# Fitting a minibinder to L-asparaginase

The surface this binder covers is mostly a face of β-sheet, where greasy side chains lie among histidines, an arginine and other polar groups. It belongs to an L-asparaginase from Xanthomonadales, possibly just one domain of the protein. Every structure and binding effect here is inferred by computation, not observed.

Target sequence: MNATRQAIAKAMDDSAAAWTAGDLDGFMRLYEDAPTTRYINAHGMVTGYAAIRAAYAPRFSAATGKPMGKLRLELIDVQQLGPQHAFVIGRYHLAQPDGSEATGITTLLFHAHDGQWHIVVDHTS

Starting binder, 63 residues: SVEEYRRAARAILGDGPAMRAFMEVLRNVLEWLRETGDTDPELIEAAAEAVFRAHIPLYRESQ

A model of the two together, with the target as the first chain:
Amino acid sequence: MNATRQAIAKAMDDSAAAWTAGDLDGFMRLYEDAPTTRYINAHGMVTGYAAIRAAYAPRFSAATGKPMGKLRLELIDVQQLGPQHAFVIGRYHLAQPDGSEATGITTLLFHAHDGQWHIVVDHTS
Amino acid sequence: SVEEYRRAARAILGDGPAMRAFMEVLRNVLEWLRETGDTDPELIEAAAEAVFRAHIPLYRESQ
Repeated sequence: MNATRQAIAKAMDDSAAAWTAGDLDGFMRLYEDAPTTRYINAHGMVTGYAAIRAAYAPRFSAATGKPMGKLRLELIDVQQLGPQHAFVIGRYHLAQPDGSEATGITTLLFHAHDGQWHIVVDHTS
Repeated sequence: SVEEYRRAARAILGDGPAMRAFMEVLRNVLEWLRETGDTDPELIEAAAEAVFRAHIPLYRESQ
């Protein structure tokens, strides 16, 4: 396993643990803090780190009454495109307290600064 | 080239939801690279290949 795959796997694991702990800022550390960062799902596109954080914030709010569930991010494939870019295929697994499980495929473009990898384009189904 | 991957994907996937998903991912990845000034042709080609491989399972087995 090469260093890039290991670094990306750790970043994804840390984010999943933060989600499970209800730590919005820790979860968001996986995303690059930039206005160009994109998150796309079946409902549309959110552009910019701040907008992505704002979209997730209600889910982390105690006012929702909904527990976070246990998140696991499975790393299926890492293809390094260059020194600072990698394309990743992953699968999320969210085990919810009501016994249900949500899962889906995610395709992610990662960008590196100082050896730290962050998501800059996120397509999650 | 990027156009070659687009053409190959259409030949394999047709004109349905799978092709639309491929094109959406490709467009957003390439637009991000352009916006951030990451316009190295080799990087763009590698990105197009990676998106293609993610959407064409049979191609992933070929080598």

The binder lays its second and third helices on the sheet. Each mutant is built from, and compared with, the best design so far, called the reference. Residues are the binder's unless marked as the target's.

## M23R, T36V, T39D and E45D

Thr36, in helix 2, rests on the target's own Thr36, while Met23, Thr39 and Glu45 make no lasting target contact. Would these changes be a predicted gain or loss for binding?

A gain, and this mutant becomes the reference, carrying all four forward. Val36 keeps the threonine's contact, the other three stay off the target, and Arg53 loses its hydrogen bond to target Gln79. The contacts do not explain the improvement.

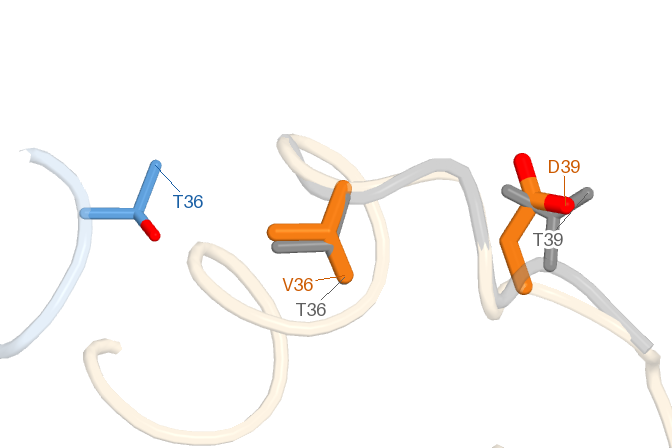
T36V and T39D are shown with target Thr36, with old side chains gray, new ones orange and target residues blue. Throughout, dashed lines are the polar contacts of just the one model drawn; the text follows the consensus of the predictions, so the two can differ.

## A54P

Ala54, in helix 3, sits against target Ile89. Can you tell whether proline here improves the predicted affinity?

Affinity is predicted to drop sharply. Pro54 only grazes target Gln79, while His55 takes up contact with target Ile89. Proline cannot donate a backbone hydrogen bond, so it probably distorts the helix.

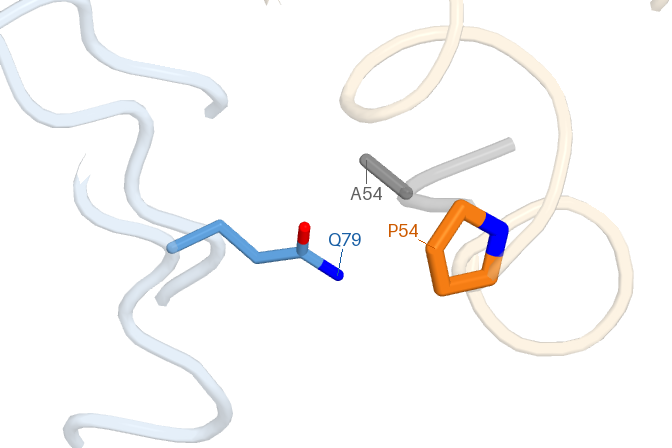
A54P is shown near target Gln79, with the old binder laid onto the new pose.

## E35R, L43Q, V51I and A54L

Glu35 touches target Thr36 and forms a salt bridge with target Arg38. In helix 3, Leu43 meets target Leu81 and His85, Val51 target Phe87, and Ala54 target Ile89. Does this set improve modelled binding?

No, it makes it far worse. Arg35 puts like charge beside target Arg38, and Gln43 largely lets go. Ile51 keeps its partner, while Leu54 spreads across target Asp77, Phe87 and Ile89. Repulsion, lost packing and crowding are all plausible, but cannot be separated.

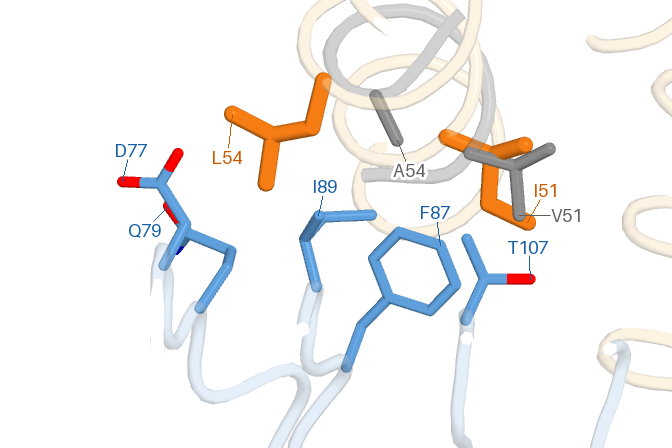
A54L and V51I are shown with target Asp77, Gln79, Phe87, Ile89 and Thr107.

## R53K

Arg53, in helix 3, only brushes target Gln79. Does lysine do anything at all to predicted binding?

Not really, and the reference stands. Lys53 brushes the same residue, so one long, positive side chain seems to serve as well as another.

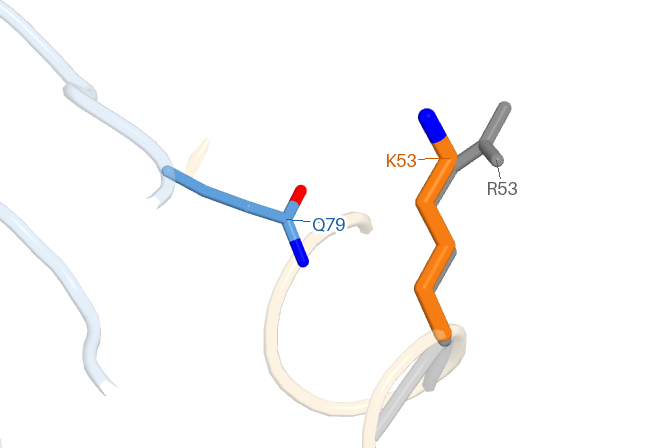
R53K is shown beside target Gln79.

## D15G, L33F, V36T and D38N

Asp15 sits in a loop with no steady target contact, Leu33 grazes target His85, and Val36 meets target Thr36. Loop residue Asp38 lies against target His85 and hydrogen-bonds to it. Is the mutant a gain or a loss for computed binding?

Neither, so the changes are dropped. Phe33 settles against target His85 and Leu109, but Asn38 loses the hydrogen bond. Thr36 keeps its contact and Gly15 makes none. Gains and losses may cancel, or each may be small.

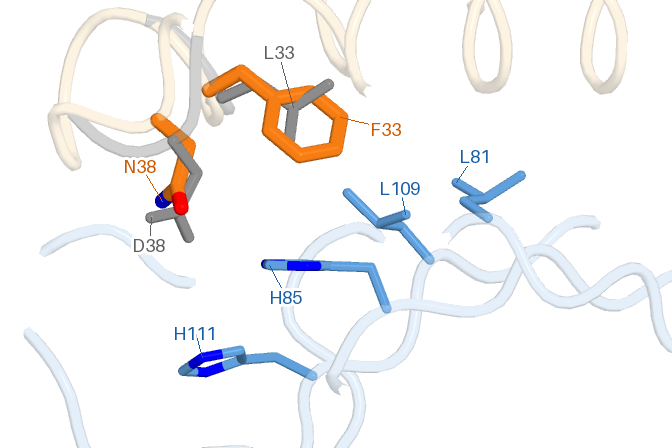
L33F and D38N are shown with target Leu81, His85, Leu109 and His111.

## A46E, A50Y, R53K and L58Y

Along helix 3, Ala46 touches target Leu81, Ala50 target Gln79 and Phe87, and Leu58 target Ile105. Arg53 skims target Gln79. Can you tell whether these changes raise the expected affinity?

It is expected to fall steeply, and the binder can no longer be placed reliably. R53K is neutral alone, which points toward the others. A charge beside a leucine, or a ring where only a methyl group sat, could keep the helix off the sheet.

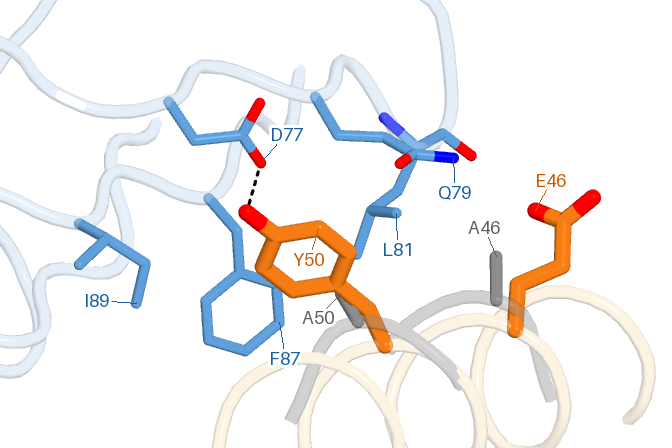
A50Y and A46E are shown with target Asp77, Gln79, Leu81, Phe87 and Ile89.

## V29I, E35D, D38E and L43A

Val29, in helix 2, lightly touches target Phe87, Leu109 and Val121. Glu35 pairs with target Arg38, Asp38 bonds to target His85, and Leu43 covers target Leu81 and His85. Do these changes improve predicted binding?

No, it becomes much worse, with no trustworthy pose to inspect. Both acids keep their charge but change their reach, and alanine removes much of a hydrophobic side chain. Several modest mismatches may add up.

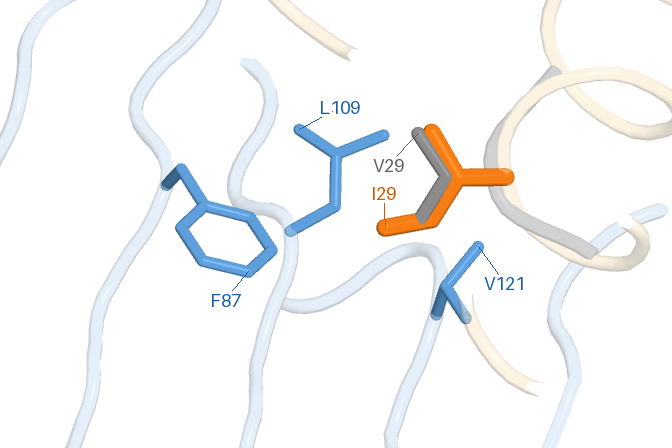
V29I is shown with target Phe87, Leu109 and Val121.

## W32L, A46I, A50I and R53Y

Trp32, in helix 2, nestles among target Thr36, His85, Leu109, His111, Val120 and Val121. Ala46 meets target Leu81, Ala50 target Gln79 and Phe87, and Arg53 grazes that glutamine. Do the changes affect modelled binding at all?

Yes, they weaken it greatly, and the binder's placement becomes uncertain. Leucine probably cannot fill the tryptophan's space, while the isoleucines may crowd the sheet. Neither idea is tested alone.

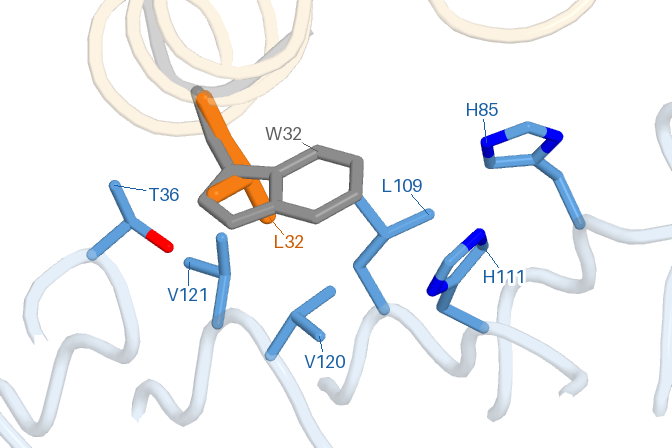
W32L is shown among target Thr36, His85, Leu109, His111, Val120 and Val121, with the mutant laid onto the earlier design's pose.

## N28H, A47Y, A54Y and E61Q

Asn28, in helix 2, hydrogen-bonds to target Arg38 and His123 and touches target Ile40. Ala47 skims target Leu81, Ala54 meets target Ile89, and Glu61 has no steady partner. Would you expect a gain or a loss in computed binding?

A large loss. His28 keeps the bond to target Arg38 but loses target His123. Tyr47 reaches target Leu81, His85, Phe87 and Leu109, and Tyr54 stays on target Ile89. Yet Val25, Trp32 and Ala50 each give up a contact, suggesting that the added bulk displaces existing packing.

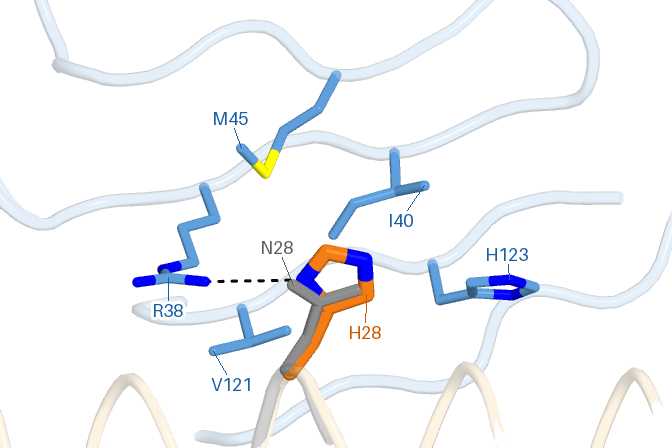
N28H is shown with target Arg38, Ile40, Met45, Val121 and His123.

## L43Y

Leu43 lies against target Leu81 and His85. Can you tell whether tyrosine improves the predicted affinity?

Predicted affinity drops. Tyr43 holds target His85 but loses Leu81, and new contacts farther along helix 3 do not compensate. Branched, nonpolar leucine probably fits this spot better than a flat ring.

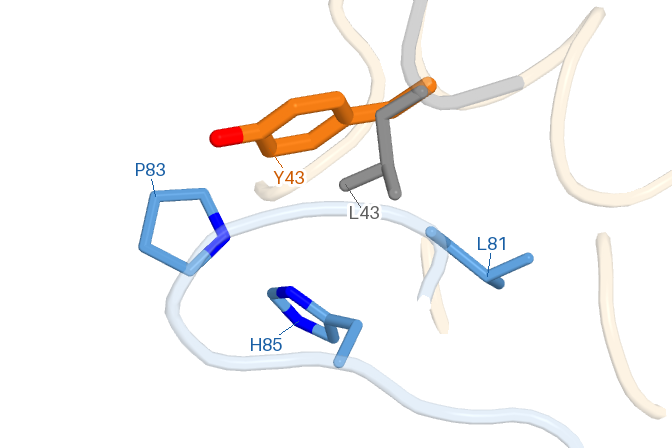
L43Y is shown with target Leu81, Pro83 and His85.

## P57F

Pro57, in helix 3, has no lasting contact with the target. Does phenylalanine improve modelled binding?

Yes, and this mutant becomes the reference. Phe57 lies against target Ile76 and Ile89, Ala50 gains a backbone hydrogen bond to target Gln79, and Ala54 reaches target Phe87. Removing proline may let the helix settle better, so the ring itself need not be the cause.

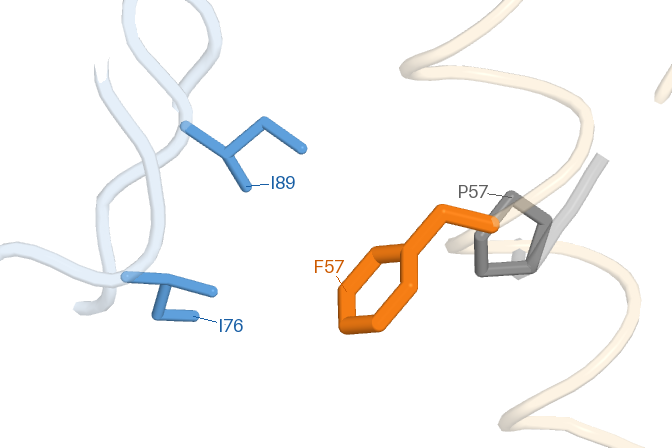
P57F is shown with target Ile76 and Ile89.

## E31Q, L43Y, V51A and F57Q

Glu31, in helix 2, forms a salt bridge with target Arg38. Leu43 meets target Leu81 and His85, Val51 target Phe87, and Phe57 target Ile76 and Ile89. Does this set do anything to predicted binding?

Yes, it weakens it. Gln31 offers target Arg38 only a hydrogen bond, and Asn28 loses its own bond to that arginine. Ala51 and Gln57 make just glancing contact. Tyr43 again abandons target Leu81, and since L43Y is unfavorable alone, it likely contributes.

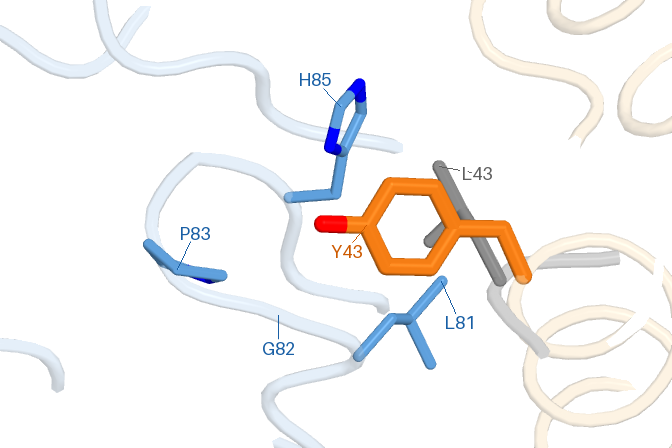
L43Y is shown with target Leu81, Gly82, Pro83 and His85.

## R23E

Arg23, in helix 2, makes no steady target contact. Would reversing its charge be a gain or a loss for computed binding?

Neither, so arginine stays. Glu23 also remains off the target, which probably explains why the charge matters so little.

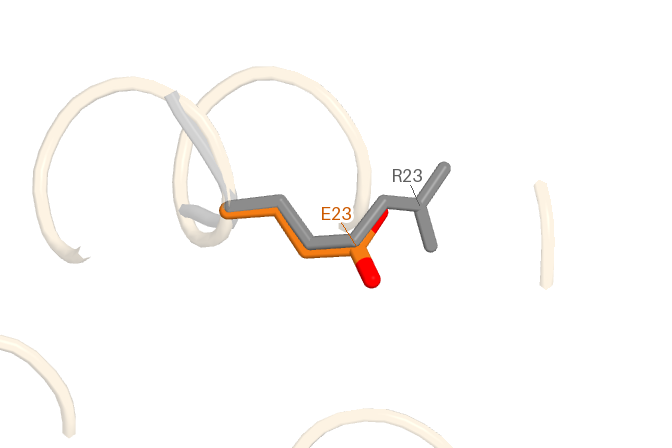
R23E is shown with no target residue close enough to draw.

## E31Y, E35A, V36I and L58F

Glu31 and Glu35 both pair with target Arg38, Val36 touches target Thr36, and Leu58 rests on target Ile105. Can you tell whether these changes improve the expected affinity?

It is expected to drop. Tyr31 merely leans on target Arg38, Ala35 loses contact, and Ile36 keeps its partner. Asn28 and Asp38 lose their hydrogen bonds to the target's histidines. Phe58 spans target Ile76, Ile89 and Ile105, but that apparently cannot offset the lost salt bridges and hydrogen bonds.

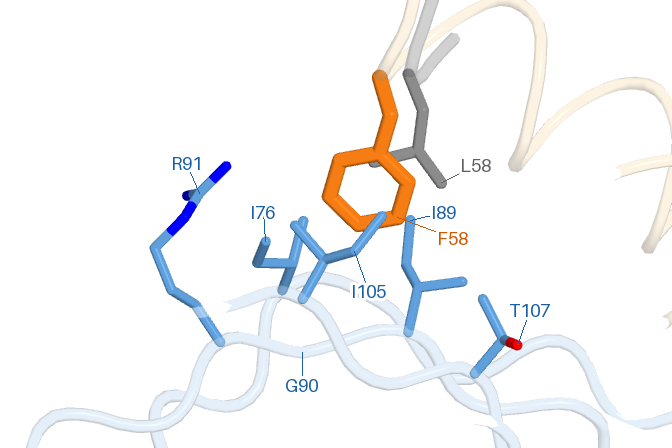
L58F is shown with target Ile76, Ile89, Arg91, Ile105 and Thr107.

## F57Q

Phe57 covers target Ile76 and Ile89. Does glutamine improve predicted binding?

No, it is roughly neutral, and phenylalanine stays. Gln57 only skims target Ile76, Asp77 and Ile89, while Leu58 picks up that last isoleucine. This suggests that the earlier gain owes more to losing proline than to adding a ring.

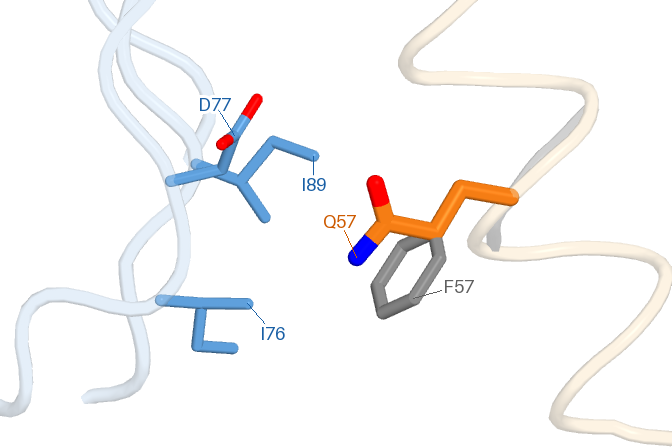
F57Q is shown with target Ile76, Asp77 and Ile89.

## E24V

Glu24, in helix 2, lies against target His123. Does valine alter modelled binding at all?

Not really, so glutamate remains. Val24 grazes target Ile40 and His123. Asn28 trades its hold on target His123 for packing against target Arg38, and Val29 and Leu58 gain contacts. The interface seems able to absorb this rearrangement.

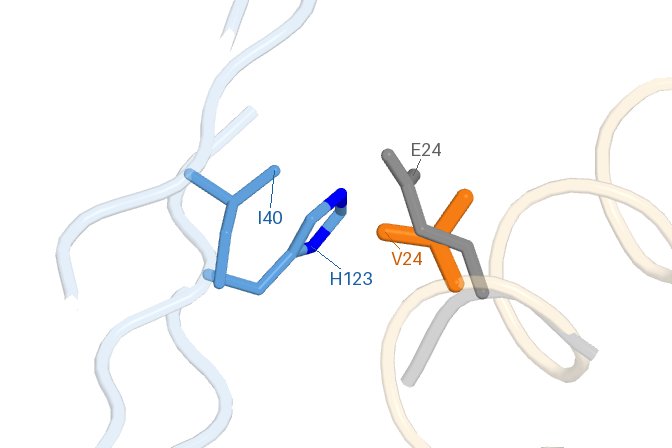
E24V is shown with target Ile40 and His123.

## What this target wants

The best design carries M23R, T36V, T39D, E45D and P57F. It has a confidently modelled interface and is predicted to bind far better than the start.

Its sequence: SVEEYRRAARAILGDGPAMRAFREVLRNVLEWLREVGDDDPELIDAAAEAVFRAHIFLYRESQ

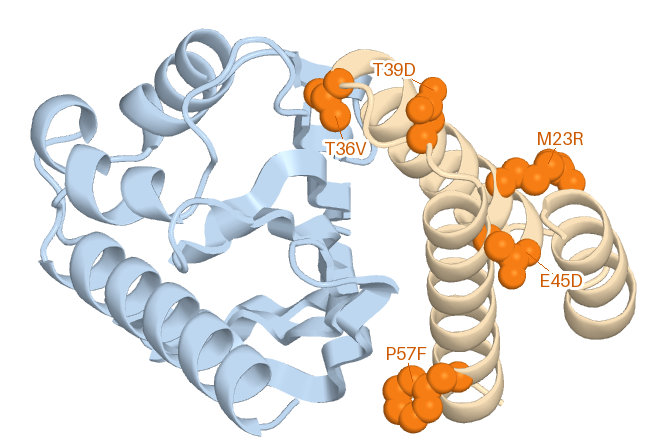
The final complex is shown with the target pale blue, the binder pale orange and the side chains that differ from the start as orange spheres.

In helix 2, the predictions favor keeping the large Trp32 among target His85, Leu109, His111, Val120 and Val121, with Asn28 hydrogen-bonding nearby and Glu31 and Glu35 facing target Arg38. These preferences are tentative, since each position changes only alongside others.

In helix 3, they favor leucine at 43 against target Leu81, hydrophobic Val51 on target Phe87, and, again from combined changes, small alanines at 46, 50 and 54. Position 57 accepts phenylalanine or glutamine, while 23, 24 and 53 tolerate the swaps tried.

The predictions argue against proline at 54 or 57, tyrosine at 43 and, less certainly, positive charge beside target Arg38 or extra bulk where helix 3 lies close to the sheet.